The target was a bacterial thioredoxin, a small protein that reduces disulfide bonds through a pair of cysteines.

Target sequence: MAGIQDVSSQAFDAVIRDSQVPVLVDFWADWCAPCKAMEPMLEEMNQLLGGRVRFVKVNVDEARQIAIRYQIQSVPTLLVFQAGRPVDTITGVPPRFTLRDRIEKHVL

The site lay around that cysteine pair. It took in the loop residues D30 and W31, the helix that follows with A33, P34, K36 and A37, and a neighboring surface running from V60 to V75. The binder was a nanobody of 122 residues, numbered here sequentially along the chain and not by an antibody scheme.

Starting nanobody: DVQLVESGGGSVQAGGSLRLSCAASGRTFSLAVMAWFRQAPGKEREFVVAIDLIVDITSYADSVKGRFTISVDNAKDTVYLQMNSLKPEDTAVYYCAARTLGQFVGRESFYWGLGTQVTVSS

Folding the sequences together gives this model.
């Protein structure tokens, strides 16, 4: 099933800079059980908002320099980028309506 | 600091079962994640299962779902891995791993045990 794309350290800056819509970045790790539990909710949001928001994910163990750059201290963390800059941070697993509301605030 | 000691490894025939134990000691009141990883000869260490002790959520690698079960005895600071329907592909050194509250992502991720060998023969 087409899902949320894993983005490497090498591709990350281009994804953020080149996007014409806000980018939601899901920072995760294999050992993060709450990250895995959140996946269905993110897939649902991607299906709902994918034309207006770009959803990607970054494995913090594989892309450590990205996690350090954006000061990711825990997983899961969702970071919303707009015009190349982070504009919102959500730590932990938010309720579905909270997640949708937070994302939609950045969609004009 | 946290120290981890694994036990319960051994040799079994395919289809058999083993139960691994991991006893934690030291500053155990701050444990946040307990996990099992494994490393087969000539391969990199891979994730098997983790339990988040704060929110009580468990996640398994796809290769072991339905066959392996993690459980926790909080009174003994001990984590168990019940391994059923074992396959030759499960042959590896199994490592217990732990993270504590306040550990930052992207640095030293885990405290590690020394590992216990599991061998599954055809």
């Amino acid at each position: 099933m087409a899902g949320i794309q894993d983005v490497s350290s090498q591709a990350f800056d281009a994804v953020i800079r080149d996007s014409q819509v806000p980018v939601l970045v899901d920072f995760w790790a294999d050992w993060c059980a709450p990250c895995k539990a959140m996946e269905p909710m993110l897939e649902e949001m991607n299906q709902l908002l994918g034309g207006r928001v770009r959803f990607v994910k970054v494995n913090v163990d594989e892309a450590r320099q990205i996690a350090i750059r954006y000061q990711i201290q825990s997983v899961p963390t969702l970071l919303v980028f707009q015009a190349g800059r982070p504009v919102d941070t959500i730590t932990g697993v938010p309720p579905r309506f909270t997640l949708r509301d937070r994302i939609e605030k950045h969609v004009l | 600091d946290v120290q981890l000691v694994e036990s319960g490894g051994g040799s079994v025939q395919a289809g058999g079962s083993l139960r691994l134990s991991c006893a934690a000691s030291g500053r155990t009141f701050s444990l946040a994640v307990m996990a099992w990883f494994r490393q087969a000869p000539g391969k990199e260490r891979e994730f098997v299962v983790a339990i988040d002790l704060i929110v009580d959520i468990t996640s398994y690698a796809d290769s072991v779902k339905g066959r392996f079960t993690i459980s926790v005895d909080n009174a003994k600071d001990t984590v168990y891995l019940q391994m059923n329907s074992l396959k030759p592909e499960d042959t590896a050194v199994y490592y217990c791993a732990a993270r504590t509250l306040g550990q930052f992502v992207g640095r030293e991720s885990f405290y590690w045990g020394l590992g216990t060998q599991v061998t599954v023969s055809s």

In this design, the binder's F47 (framework), A50 (CDR2), R99 and F110 (both CDR3) gathered around the target's W31. From CDR2, D52, I57 and S59 covered the start of the target helix. In CDR3, F104 rested on the target's Q73, while V105 met its V60, Q73, S74 and V75 and formed a backbone hydrogen bond with Q73.

Nothing was measured in a laboratory: every structure was computed, and every effect was judged from a predicted interface. Each mutant was made from the baseline, meaning the best design up to that point, and compared with it.

## Mutant 1: T58M/S59R

With T58M/S59R in CDR2, the nanobody was much less likely to bind, by the model. T58 had only grazed the target's A33, while S59 had lain against A33 and K36. The mutant could not be placed reliably. An arginine may have been crowded there or repelled by K36, though the two changes were not separated.

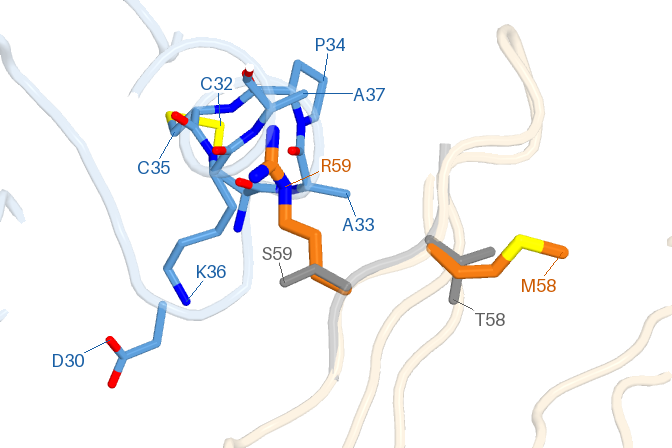
T58M/S59R laid onto the baseline pose near the target's D30, A33 and K36, with old side chains gray, new ones orange and target residues blue. Here and below, any dashes link polar atoms that lie close in one sampled model; the description keeps to bonds found in a majority of the models.

## Mutant 2: V33R

Predicted affinity fell steeply with V33R in CDR1. The valine had made light contact with the target's W31, and with arginine no dependable pose emerged. A long, charged side chain probably could not fit among the residues surrounding the indole ring.

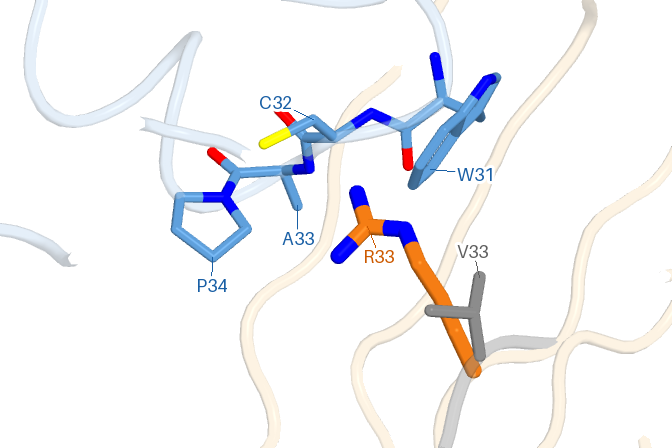
V33R superimposed on the baseline pose, beside the target's W31, A33 and P34.

## Mutant 3: F104L

F104L in CDR3 was predicted to be harmless, though no improvement. The phenylalanine had rested against the target's Q73, whereas the leucine made no lasting contact. That contact apparently contributed little in this design, and the baseline kept F104.

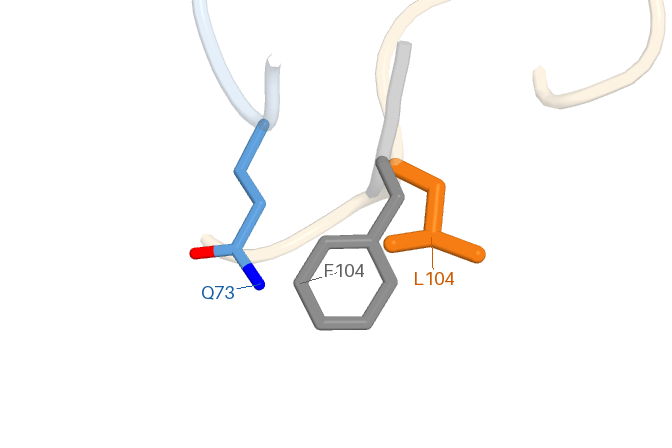
F104L and the target's Q73.

## Mutant 4: R99L/F110W

The CDR3 pair R99L/F110W was predicted to bind far worse. Both original side chains had lain against the target's W31, and the mutant had no well-defined pose. Leucine lacks the reach and charge of arginine, and tryptophan needs more room than phenylalanine, so either could have disturbed the fit.

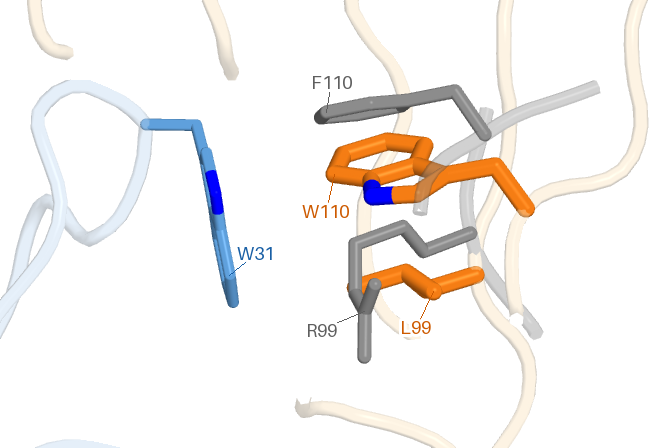
R99L/F110W with the target's W31.

## Mutant 5: S59E/F104Y

Combining S59E in CDR2 with F104Y in CDR3 was predicted to be very harmful. S59 had touched the target's A33 and K36, and F104 its Q73, but the new complex was too uncertain to interpret. Glutamate might have paired with K36, yet this mutant fared as poorly as the one with R59. Limited room at position 59 would fit both results, although each involved a second change.

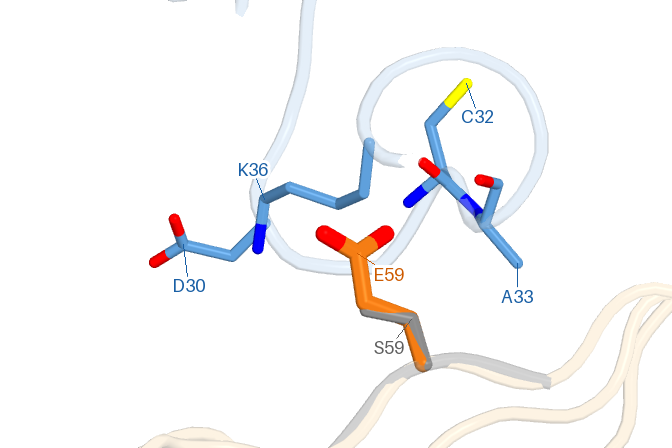
S59E set onto the baseline pose near the target's D30, A33 and K36.

## Mutant 6: T58F/R99V

T58F/R99V brought a large fall in predicted affinity. The binder's T58 had been at the fringe of the target's A33, and its R99 against W31. No trustworthy pose remained. Valine is too short to cover a ring as arginine can, a plausible cause, but the bulky F58 may have shared the blame.

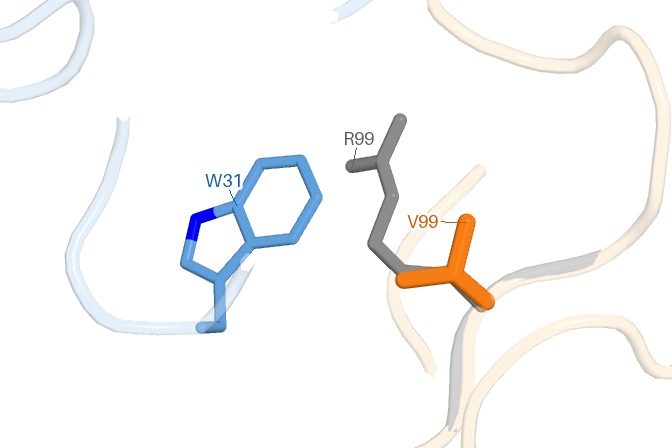
R99V overlaid on the baseline pose next to the target's W31.

## Mutant 7: D52G

By the model, D52G alone made binding far less likely. This CDR2 aspartate had sat against the target's P34, and without it the nanobody found no settled position. Glycine removes the side chain and frees the backbone, so the change may have cost both a contact and the shape of the loop.

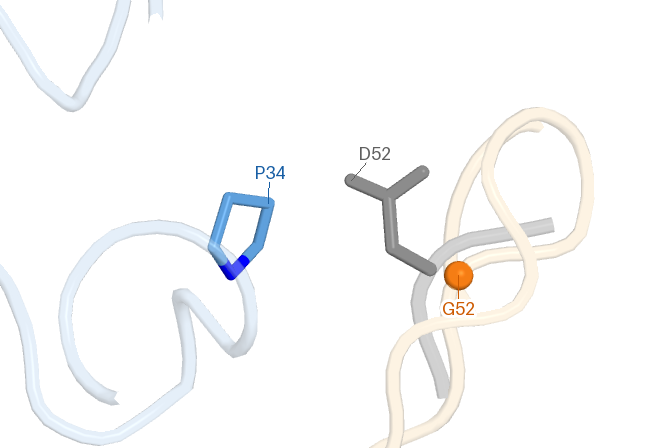
D52G placed on the baseline pose beside the target's P34.

## Mutant 8: T58I

Predicted affinity stayed about level with T58I. Threonine and isoleucine, both branched at the beta carbon, merely brushed the target's A33. The position seemed too peripheral for added hydrophobic surface to matter, and the change was not kept.

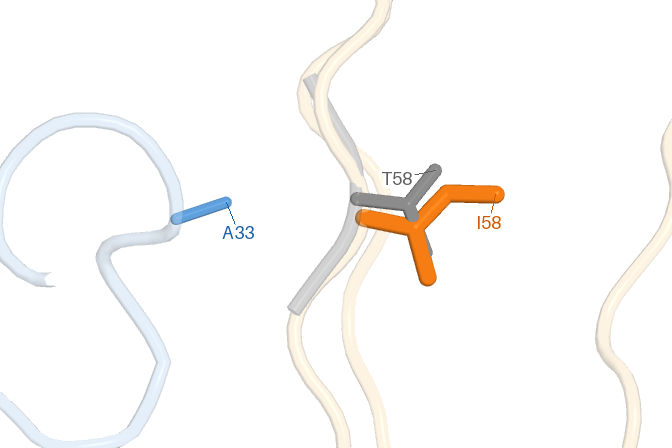
T58I and the target's A33.

## Mutant 9: F110Q

The F110Q mutant was predicted to bind much worse. The CDR3 phenylalanine had pressed against the target's W31, and the glutamine version gave no credible pose. A flexible polar amide was presumably a poor substitute for a flat, nonpolar ring beside the indole.

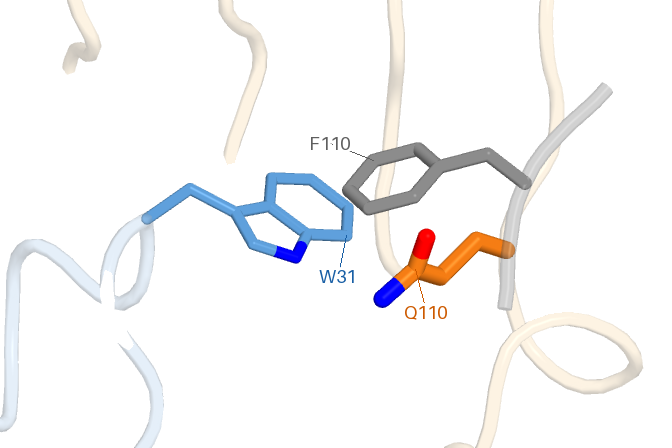
F110Q next to the target's W31.

## Mutant 10: A50Y

A50Y in CDR2 was predicted to do severe harm. The alanine's methyl group had already reached the target's W31, and with tyrosine the model could not settle on a complex. The larger ring probably filled space that W31 itself needed.

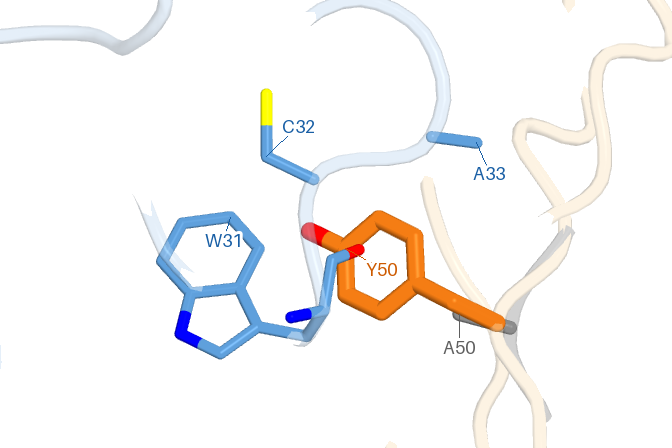
A50Y laid onto the baseline pose near the target's W31, C32 and A33.

## Mutant 11: I57L/Q103R

Predicted affinity rose with I57L in CDR2 and Q103R in CDR3. L57 kept the isoleucine's contacts with the target's A33 and P34 but not with A37. R103, like the glutamine, only skimmed the target's Q73. Elsewhere, the binder's V105 gained the target's I72, and its F104 left Q73. A small resettling of CDR3 may have helped, but the contacts gave no clear explanation, and neither change could be credited alone. Both were carried into the new baseline.

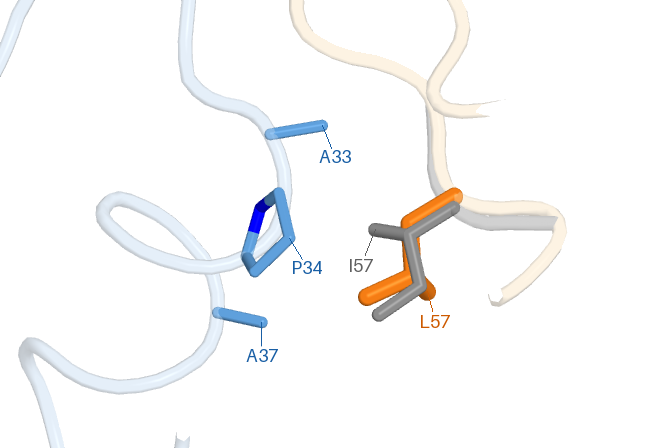
I57L with the target's A33, P34 and A37.

## Mutant 12: L57I/R107H

L57I/R107H left the nanobody far less likely to bind, by the model. L57 had covered the target's A33 and P34. R107, in CDR3, had formed salt bridges with the target's D30 and D61, and also lay against D61 with a backbone hydrogen bond to it. The mutant's pose was unresolved. Since isoleucine had served at 57 in the starting design, the likelier cause was histidine, which is shorter than arginine and mostly uncharged.

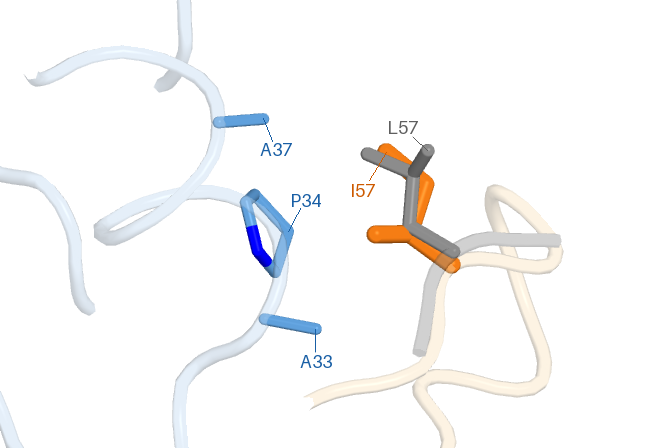
L57I beside the target's A33, P34 and A37.

## Mutant 13: D52E/L57F

Two changes in CDR2, D52E/L57F, lowered predicted affinity sharply. D52 had touched the target's P34, and L57 both A33 and P34. No reliable arrangement was found afterward. Each change enlarged a side chain facing the same rigid turn of helix, which suggested crowding by one or both.

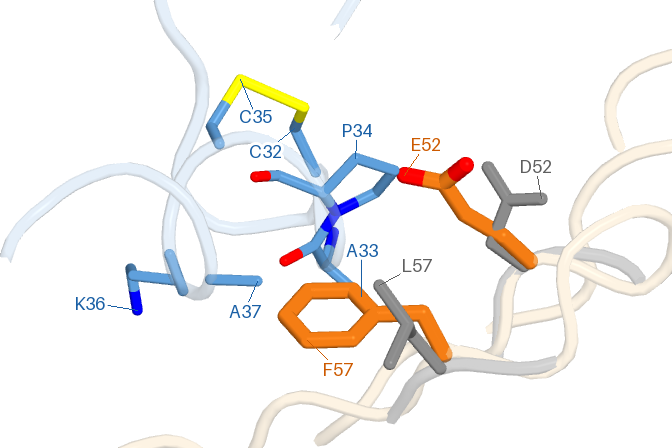
D52E/L57F superimposed on the baseline pose along the target's A33, P34, K36 and A37.

## Mutant 14: S109D

With S109D in CDR3, the nanobody was predicted to bind far better. The serine had made no persistent contact, whereas the aspartate formed a salt bridge with the target's R64. The binder's R99 also gained a hydrogen bond to the backbone of the target's Q73, while its R107 lost the salt bridge with D61. The new charge pair probably anchored CDR3 well enough to outweigh that loss. This mutant became the baseline.

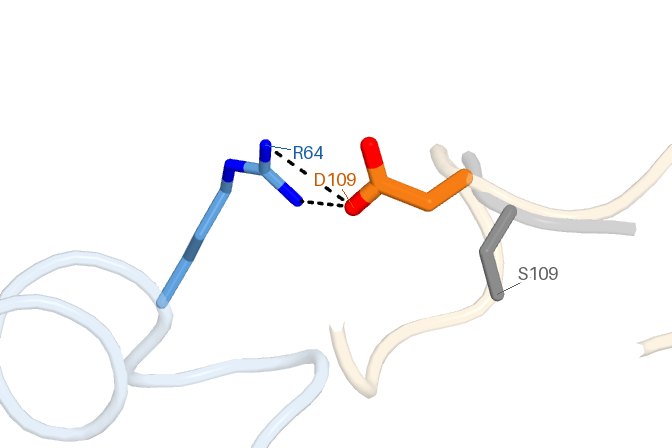
S109D and the target's R64.

## Mutant 15: R99L

On its own, R99L was predicted to be highly harmful. The arginine had lain against the target's W31 and hydrogen bonded to the Q73 backbone, but leucine held no stable contact. The pose shifted, parting the binder's V33 from W31 and its V105 from the target's V60 and V75. R99 thus seemed to brace both halves of the interface, in keeping with the earlier mutants that lacked it.

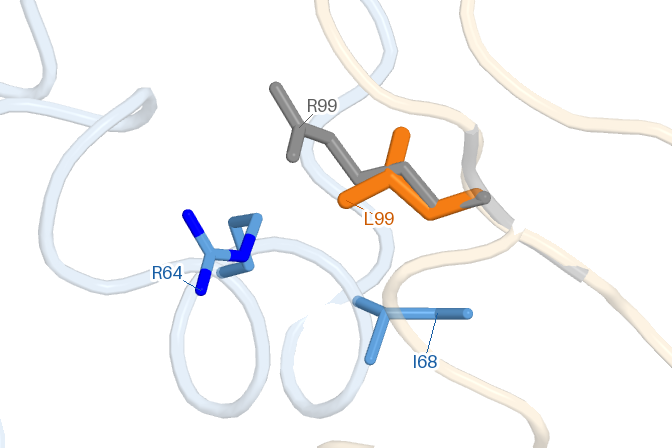
R99L, with the old binder laid onto the new pose, near the target's R64 and I68.

## Mutant 16: E108D/F110L

The model made binding much less likely for E108D/F110L. In CDR3, E108 had lain along the target's R64 and formed a salt bridge with it, while F110 had met W31. The mutant could not be positioned with any certainty. Aspartate keeps the charge with less reach, and leucine stays nonpolar without the ring, so either may have fallen short of its partner.

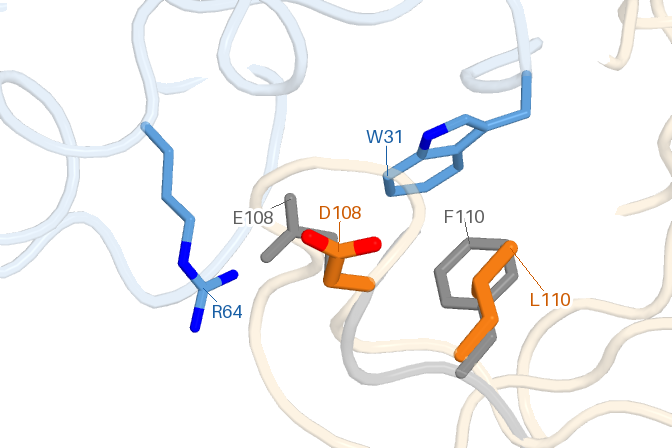
E108D/F110L overlaid on the baseline pose with the target's R64 and W31.

## Mutant 17: F104L/F110Y

Predicted affinity dropped heavily with F104L/F110Y, and no clear pose survived. In this baseline the binder's F104 lay against the target's R64, A67 and I68, so the earlier tolerance of leucine need not have held. Tyrosine at 110 added a hydroxyl to a ring that had touched the target's W31. Every mutant replacing F110 had fared badly, but this pair did not isolate the cause.

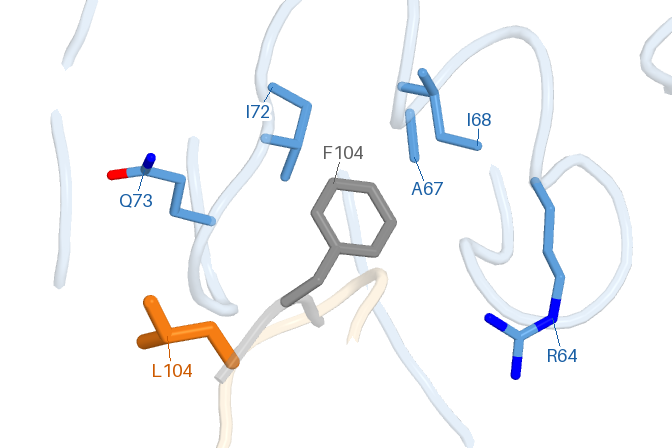
F104L among the target's R64, A67, I68, I72 and Q73.

## Mutant 18: L57R/R103N

L57R/R103N was predicted to bind considerably worse. The binder's L57 had covered the target's A33 and P34, while R103 had scarcely reached Q73. The mutant's placement was uncertain. Alanine and proline side chains offer a charge nothing to pair with, making R57 the more obvious suspect, though N103 was never tested alone.

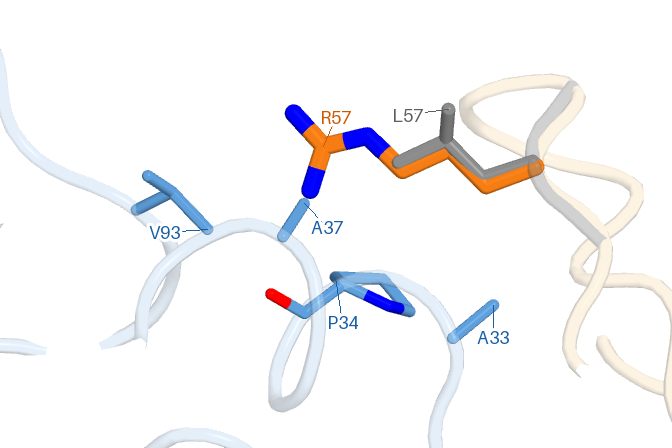
L57R set onto the baseline pose near the target's A33, P34, A37 and V93.

## Mutant 19: D109W

For D109W, the fall in predicted affinity was large. The salt bridge with the target's R64 vanished, and the tryptophan found no steady partner. The binder's V33 and framework F37 lost the target's W31, and its R99 lost the hydrogen bond to Q73. A new hydrogen bond from the binder's S59 to the target's D30 backbone evidently did not compensate. As with serine, an uncharged residue here seemed to leave CDR3 less well anchored.

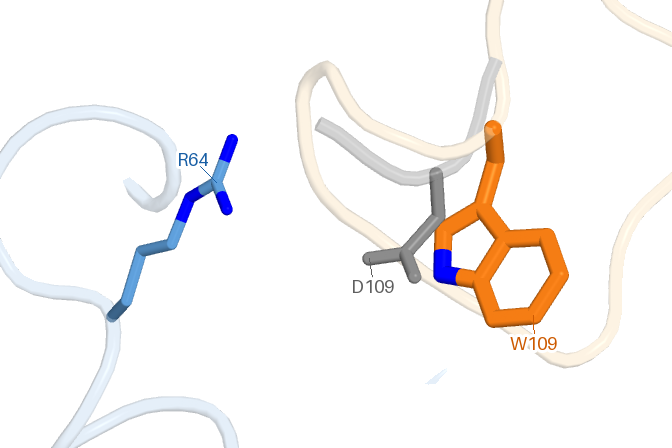
D109W beside the target's R64.

## The resulting design

The best design was mutant 14, carrying I57L/Q103R/S109D. It was predicted to bind far better than the starting nanobody, and its interface was modelled with confidence.

Final nanobody: DVQLVESGGGSVQAGGSLRLSCAASGRTFSLAVMAWFRQAPGKEREFVVAIDLIVDLTSYADSVKGRFTISVDNAKDTVYLQMNSLKPEDTAVYYCAARTLGRFVGREDFYWGLGTQVTVSS

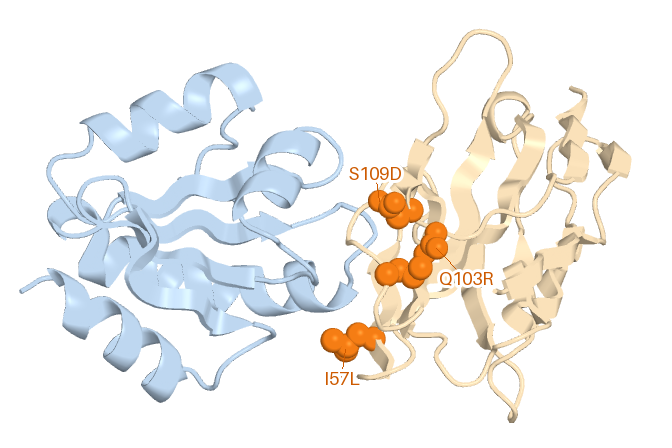
The whole final complex, with the target pale blue, the binder pale orange and the side chains changed from the start as orange spheres.

## What the target wanted

The predictions favored a close, largely nonpolar enclosure for the target's W31, built from the binder's V33, F37, F47, A50, R99, V105 and F110. They called for small side chains at 33 and 50, phenylalanine at 110, and arginine at 99, which also reached the target's Q73 backbone. Against the target's A33 and P34, they favored aspartate at 52, leucine or isoleucine at 57 and, less certainly, a small residue at 59.

On the other side of the site, the clearest predicted gain came from an acidic residue at binder position 109, which joined E108 in pairing with the target's R64. The binder's F104 lay on the target's R64, A67 and I68, its V105 spanned V60 and I72 to V75, and its R107 held D61, although the need for these rested on contacts or paired changes.

The predictions argued against adding bulk or new charge around the target's W31 and P34, stripping the side chain from binder position 52, or trading the binder's R99 or D109 for a hydrophobic residue.